Our starting design is a 78-residue minibinder that lays two helices against a mostly helical face of its target, cytochrome c oxidase assembly factor 6 from Debaryomycetaceae. Every structure and outcome here is predicted; none rests on a binding measurement.

Target sequence: MGLFSGLTEVTVAPDKAQRVKCWDKRDRFFQCLDEHYIDNSLDKKELAKVNDKCGEIKKEFEEDCAASWVKYFQEKRFNDLVRQRYIAKLESEGAQPLPFKIEGVKK

Starting design: PSEKAIRNNVEEAVEFLEEEYQKVKHSAGGRAYVIETMQKLLNLLKKDFPGVSPERLERLFREELKEFPKLEHFIFHN

On the binder's first helix, Glu12, Ala13 and Phe16 gather around the target's Trp69, with Phe16 also reaching Trp23, Tyr72, Phe73 and Lys76. Glu15, Glu19 and Glu20 form salt bridges alongside. On the second helix, Leu41 and Leu44 cover the target's Trp69 and Tyr72, while Tyr33, Glu36 and Asp48 add polar contacts. We compare each design with the incumbent, the best so far.

We begin with N8D+G30E. The binder's Asn8 rests against the target's Asp15, and Gly30 grazes the target's Phe100. Here is the prediction: binding is down. Asp8 has a backbone hydrogen bond to the target's Arg19 but puts negative charge beside Asp15, while Glu30 finds no steady partner. Repulsion is plausible, though either mutation could be responsible. We keep the starting design.

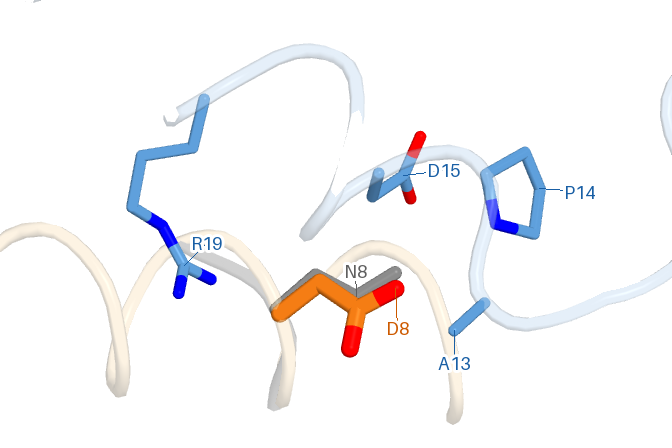
N8D near the target's Asp15 and Arg19, with the old side chain gray, the new one orange and target residues blue. In every panel, a dashed line is a polar contact in that particular model; a bond that most other predictions lack is treated as absent in the text.

E19D shortens a binder glutamate that pairs with the target's Arg26. Engineered into the incumbent, it is predicted to preserve binding. Asp19 loses the salt bridge and only brushes the target's Trp23, so that bridge appears dispensable. We leave the mutation behind.

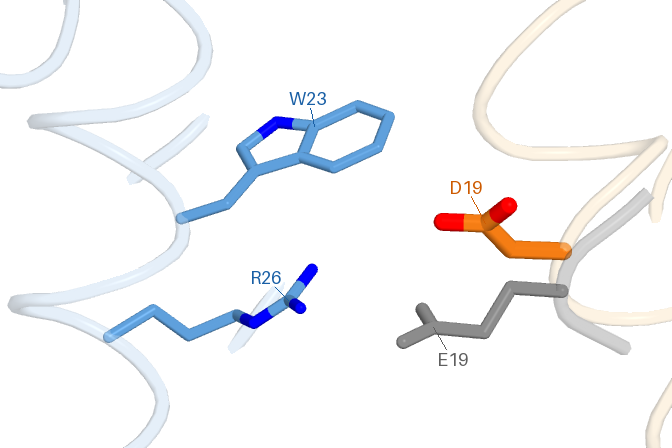
E19D with the target's Trp23 and Arg26.

E15M+E20N removes two binder charges. Glu15 bridges to the target's Lys16 and Arg19; Glu20 pairs with its Lys76 but also lies near its Asp80. Predicted binding places this design far below the incumbent. It has no reliable pose, so we cannot read new contacts. Losing salt bridges on both flanks may be too much, but we cannot divide the blame.

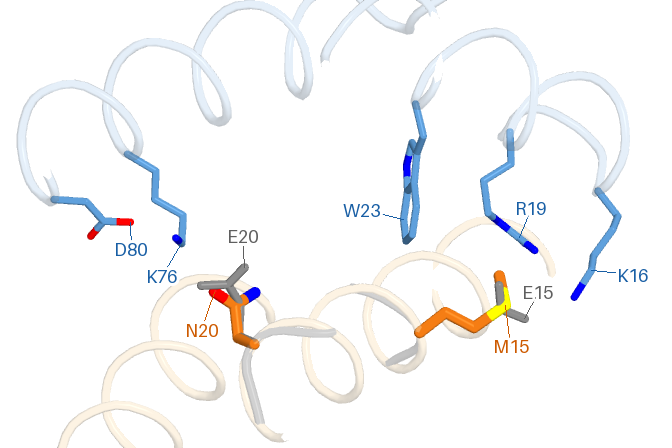
E15M+E20N laid onto the earlier pose, with the target's Lys16, Arg19, Lys76 and Asp80.

Let's talk about E12M. The binder's Glu12 lies against the target's Arg19, Trp23 and Trp69, hydrogen-bonding to Trp23. The mutation doesn't appreciably change predicted binding. Methionine keeps the packing without the hydrogen bond, suggesting that a long, flexible side chain is enough. Glu12 stays.

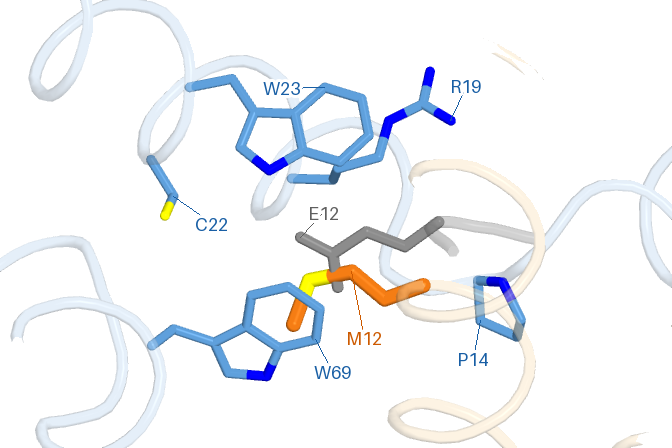
E12M among the target's Arg19, Trp23 and Trp69.

V34A trims a second-helix valine that has no steady contact with the target. With it installed, we expect a superior binder. Ala34 makes no steady contact either, so the contacts don't explain the gain. Alanine favors helices more than valine does, which might help the binder hold its shape. This becomes the incumbent.

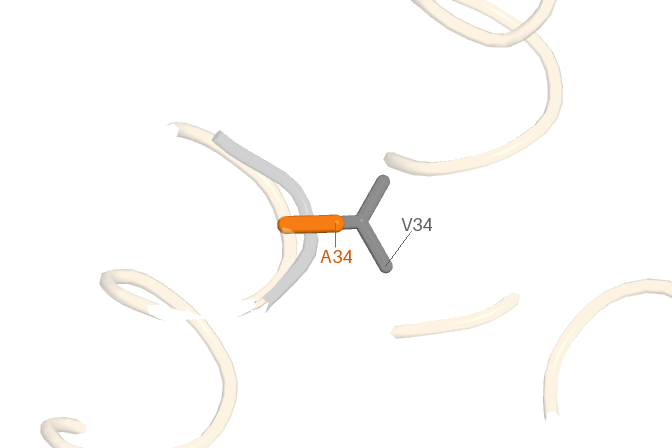
V34A, with no target residue close enough to draw.

On that background we revisit E12M, where the binder's Glu12 now touches the target's Arg19 and Trp69 and hydrogen-bonds to the latter. The computed call: binding is flat. Met12 also reaches the target's Trp23 and Phe73, perhaps trading a hydrogen bond for packing of similar worth. We keep glutamate.

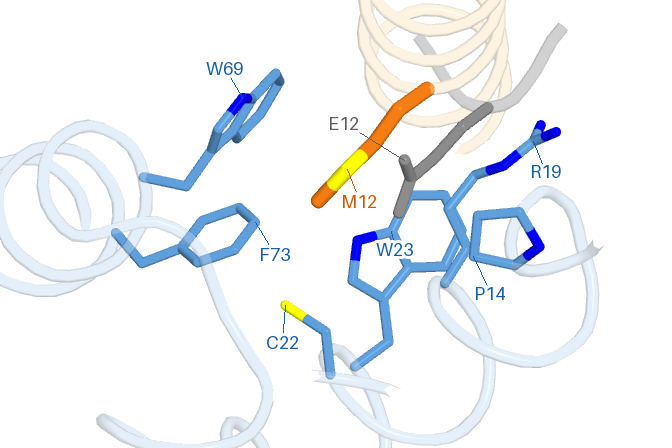
E12M with the target's Arg19, Trp23, Trp69 and Phe73.

A13V enlarges the binder alanine that sits against the target's Trp69. In the incumbent, this mutation is predicted to loosen binding sharply. Val13 still touches Trp69, and the binder's Lys23 now lies near the like-charged target Lys76. The likely problem is extra bulk where the helix closely approaches the indole ring. Alanine stays.

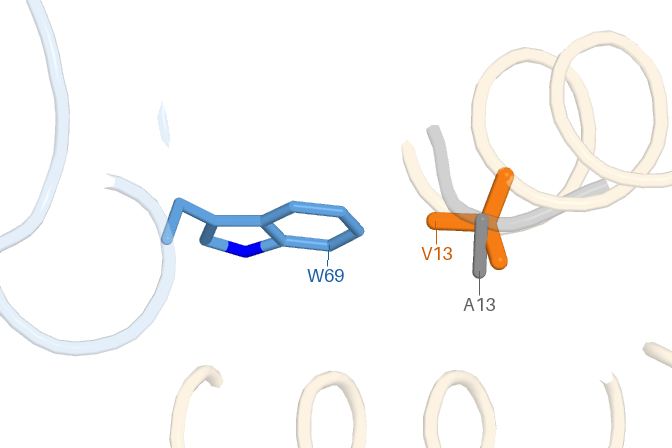
A13V beside the target's Trp69.

K40E reverses the charge of a binder lysine that only skims the target's Tyr72 and Asn79. Modelled binding puts it above the incumbent. Glu40 packs against Tyr72, hydrogen-bonds to it and forms a salt bridge with the target's Lys76. That lysine leaves the binder's Phe16 and Glu20 for Tyr33 and Thr37, gaining a hydrogen bond with the threonine. An acid probably suits this spot because it serves both the tyrosine hydroxyl and the lysine charge. We carry K40E forward with V34A.

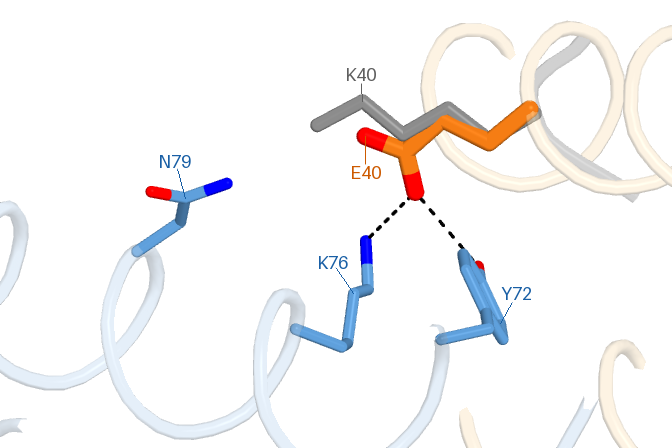
K40E with the target's Tyr72, Lys76 and Asn79.

Let's take E19Q+L44M. The binder's Glu19 touches the target's Trp23 and pairs with Arg26, while Leu44 covers the target's Ser68, Trp69 and Tyr72. Together, the mutations leave predicted binding about the same. Gln19 keeps the packing without the bridge, and Met44 covers what leucine did, although the binder's Ala13 slips off Trp69. Again the Arg26 bridge looks optional. We adopt neither.

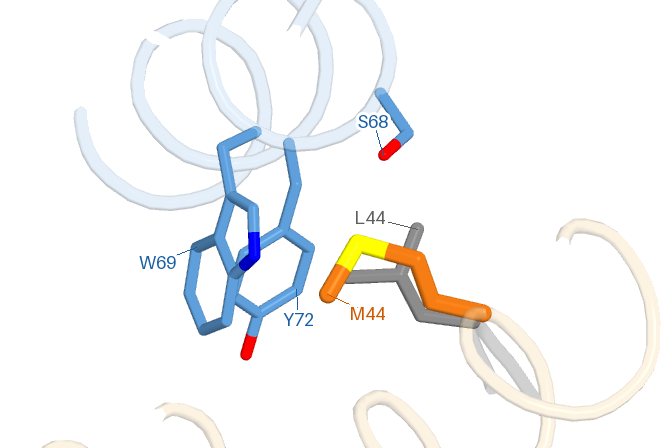
L44M against the target's Ser68, Trp69 and Tyr72.

N9F replaces a binder asparagine in glancing contact with the target's Val12, Ala13 and Trp69. With it installed, the model gives us an equivalent binder. Phe9 settles against the target's Ala13, Pro14, Ala66 and Trp69, yet this added hydrophobic contact apparently buys little. The incumbent stands.

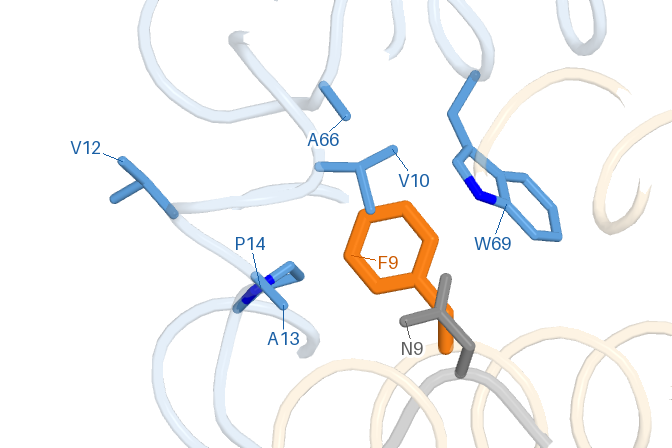
N9F among the target's Ala13, Pro14, Ala66 and Trp69.

A13Q+E36H changes the binder alanine on the target's Trp69 and the glutamate paired with the target's Arg83. Here is the predicted result: binding is down. Gln13 still touches Trp69, His36 has no steady partner, and the binder's Leu44 loses the target's Ser68. Crowding at position 13 would fit the valine result, but the missing salt bridge could also account for this. Both mutations are dropped.

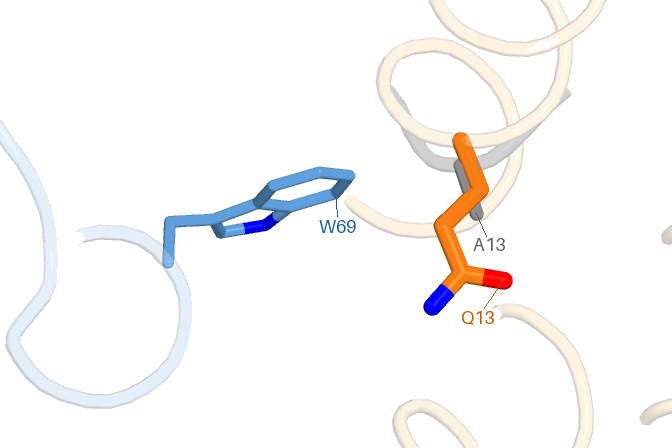
A13Q beside the target's Trp69.

We return to E12M, now alongside K40E, with the binder's Glu12 still touching the target's Arg19 and hydrogen-bonding to Trp69. Engineered into this incumbent, it is expected to preserve binding. Met12 spreads across the target's Pro14, Arg19, Trp23, Trp69 and Phe73, and the binder's Asn8 and Glu15 gain packing too. Broader contact again brings no clear advantage, so Glu12 remains.

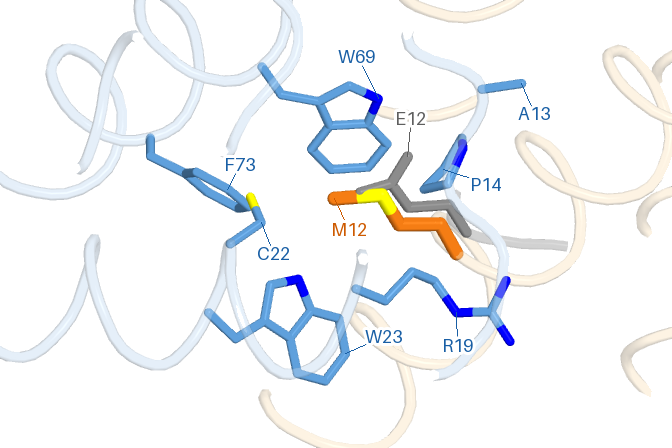
E12M with the target's Pro14, Arg19, Trp23, Trp69 and Phe73.

L41Y puts an aromatic ring where the binder's leucine meets the target's Trp69 and Tyr72. The prediction ranks it far below the incumbent. Tyr41 touches the same residues, but its neighbors suffer: the binder's Glu12 loses packing on Trp69, Phe16 loses Tyr72, and Tyr33 switches its hydrogen bond from the target's Asp80 to Lys76. Tyrosine is probably too large for this space. We keep leucine.

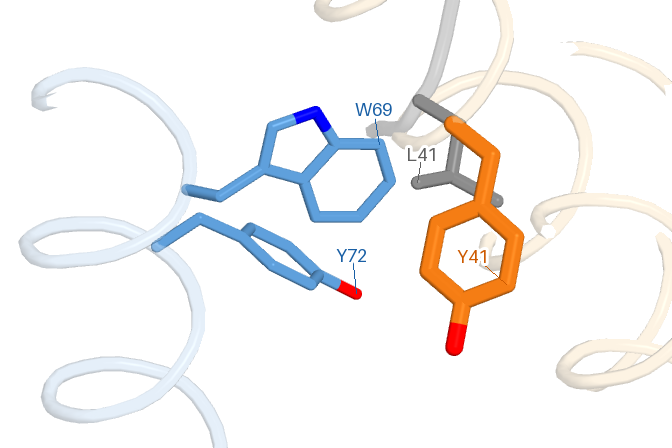
L41Y against the target's Trp69 and Tyr72.

Let's turn to K23F, at a binder lysine with no steady target contact. It makes no real difference to predicted binding. Phe23 reaches Val105 and Lys107 at the target's C-terminus, a stretch that may be too mobile to reward packing. We pass it over.

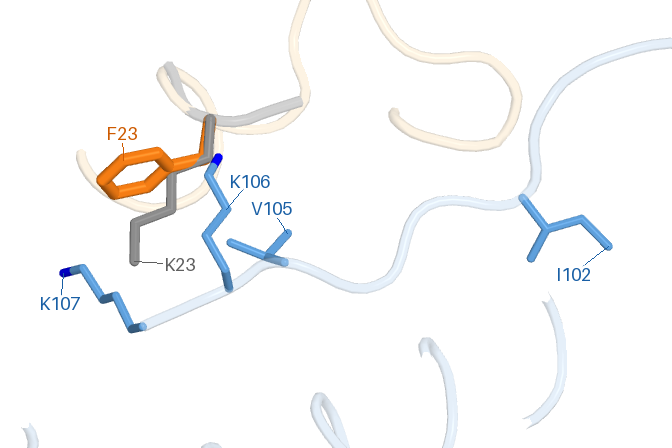
K23F near the target's Val105 and Lys107.

E15D shortens the binder acid that bridges to the target's Lys16 and Arg19. With it in place, we predict a comparable binder. Asp15 keeps only the Arg19 bridge, and elsewhere the binder's Ala28 meets the target's Pro99. A negative charge within reach of Arg19 may be sufficient. Glu15 stays.

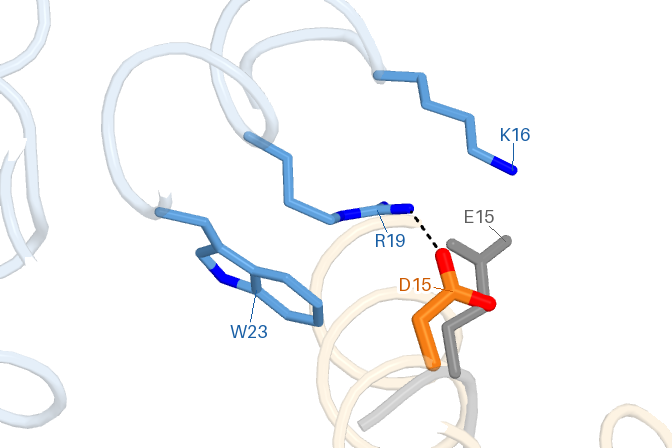
E15D with the target's Lys16 and Arg19.

E40I replaces the binder glutamate that engages the target's Tyr72 and Lys76. The computed call: binding is far down. Ile40 packs on Tyr72 but offers neither hydrogen bond nor salt bridge. The pose shifts, and Lys76 lets go of the binder's Tyr33 and Thr37 and returns to Phe16. Since lysine also does worse than glutamate here, the acid itself seems to organize this patch. We keep Glu40.

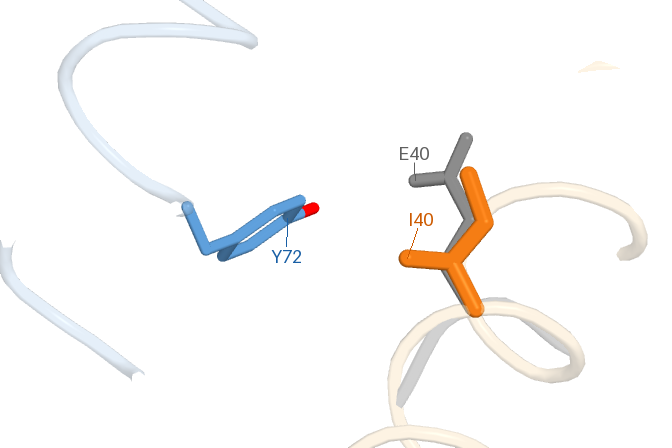
E40I by the target's Tyr72, with the old binder laid onto the new pose.

N9E+E20Q adds one binder acid and removes another. Asn9 lightly touches the target's Val12, Ala13 and Trp69, while Glu20, no longer paired with Lys76, sits near the target's Asp80. Engineered into the incumbent, the pair is predicted to tighten binding. Glu9 packs on Trp69 and takes over the hydrogen bond from the binder's Glu12, and Glu15 adds packing on the target's Arg19. Gln20 has no steady contact but removes a like-charge encounter. Either mutation could supply the gain, and we keep both.

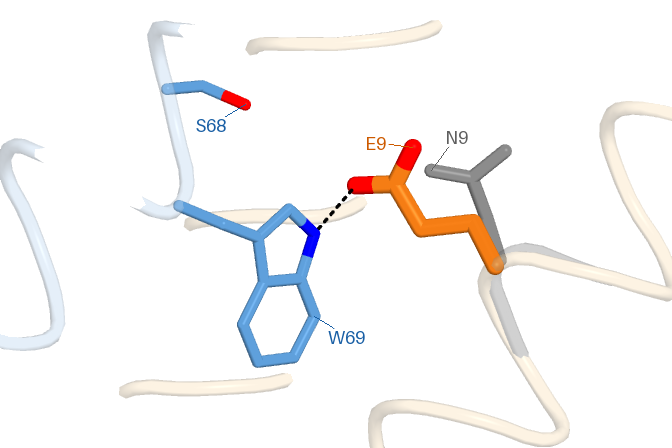
N9E near the target's Ser68 and Trp69, with the old binder laid onto the new pose.

That makes N9E+E20Q+V34A+K40E our best design overall, with a confidently modelled interface and predicted binding far better than at the start.

Final design: PSEKAIRNEVEEAVEFLEEQYQKVKHSAGGRAYAIETMQELLNLLKKDFPGVSPERLERLFREELKEFPKLEHFIFHN

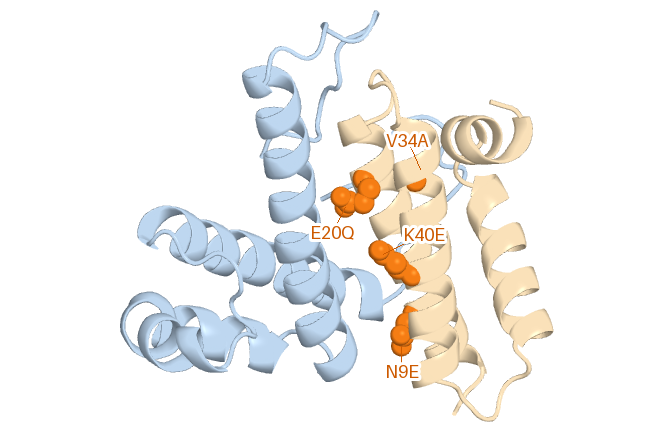
The final complex, with the target pale blue, the binder pale orange and side chains that differ from the start as orange spheres.

So what does this target want? The predictions favor a close hydrophobic fit over its Trp23, Trp69 and Tyr72, supplied by binder Phe16, a small Ala13, and aliphatic Leu41 and Leu44. Position 12 takes glutamate or methionine, and methionine appears tolerated at 44. Around this core, they favor an acid at binder position 40 for the target's Tyr72 and Lys76, supported by Tyr33 and Thr37, and alanine at 34, away from the interface. They also favor Glu9 at Trp69 together with a neutral Gln20.

The best model retains binder acids at 11 and 15 facing the target's Arg19, and at 36 facing Arg83, though their separate worth is unknown; the bridge to Arg26 seems expendable. The predictions argue against extra bulk at binder positions 13 and 41, a hydrophobe in place of Glu40 and, more tentatively, acids beside the target's Asp15 or Asp80. Added phenylalanines at the rim make new contacts but bring no predicted gain.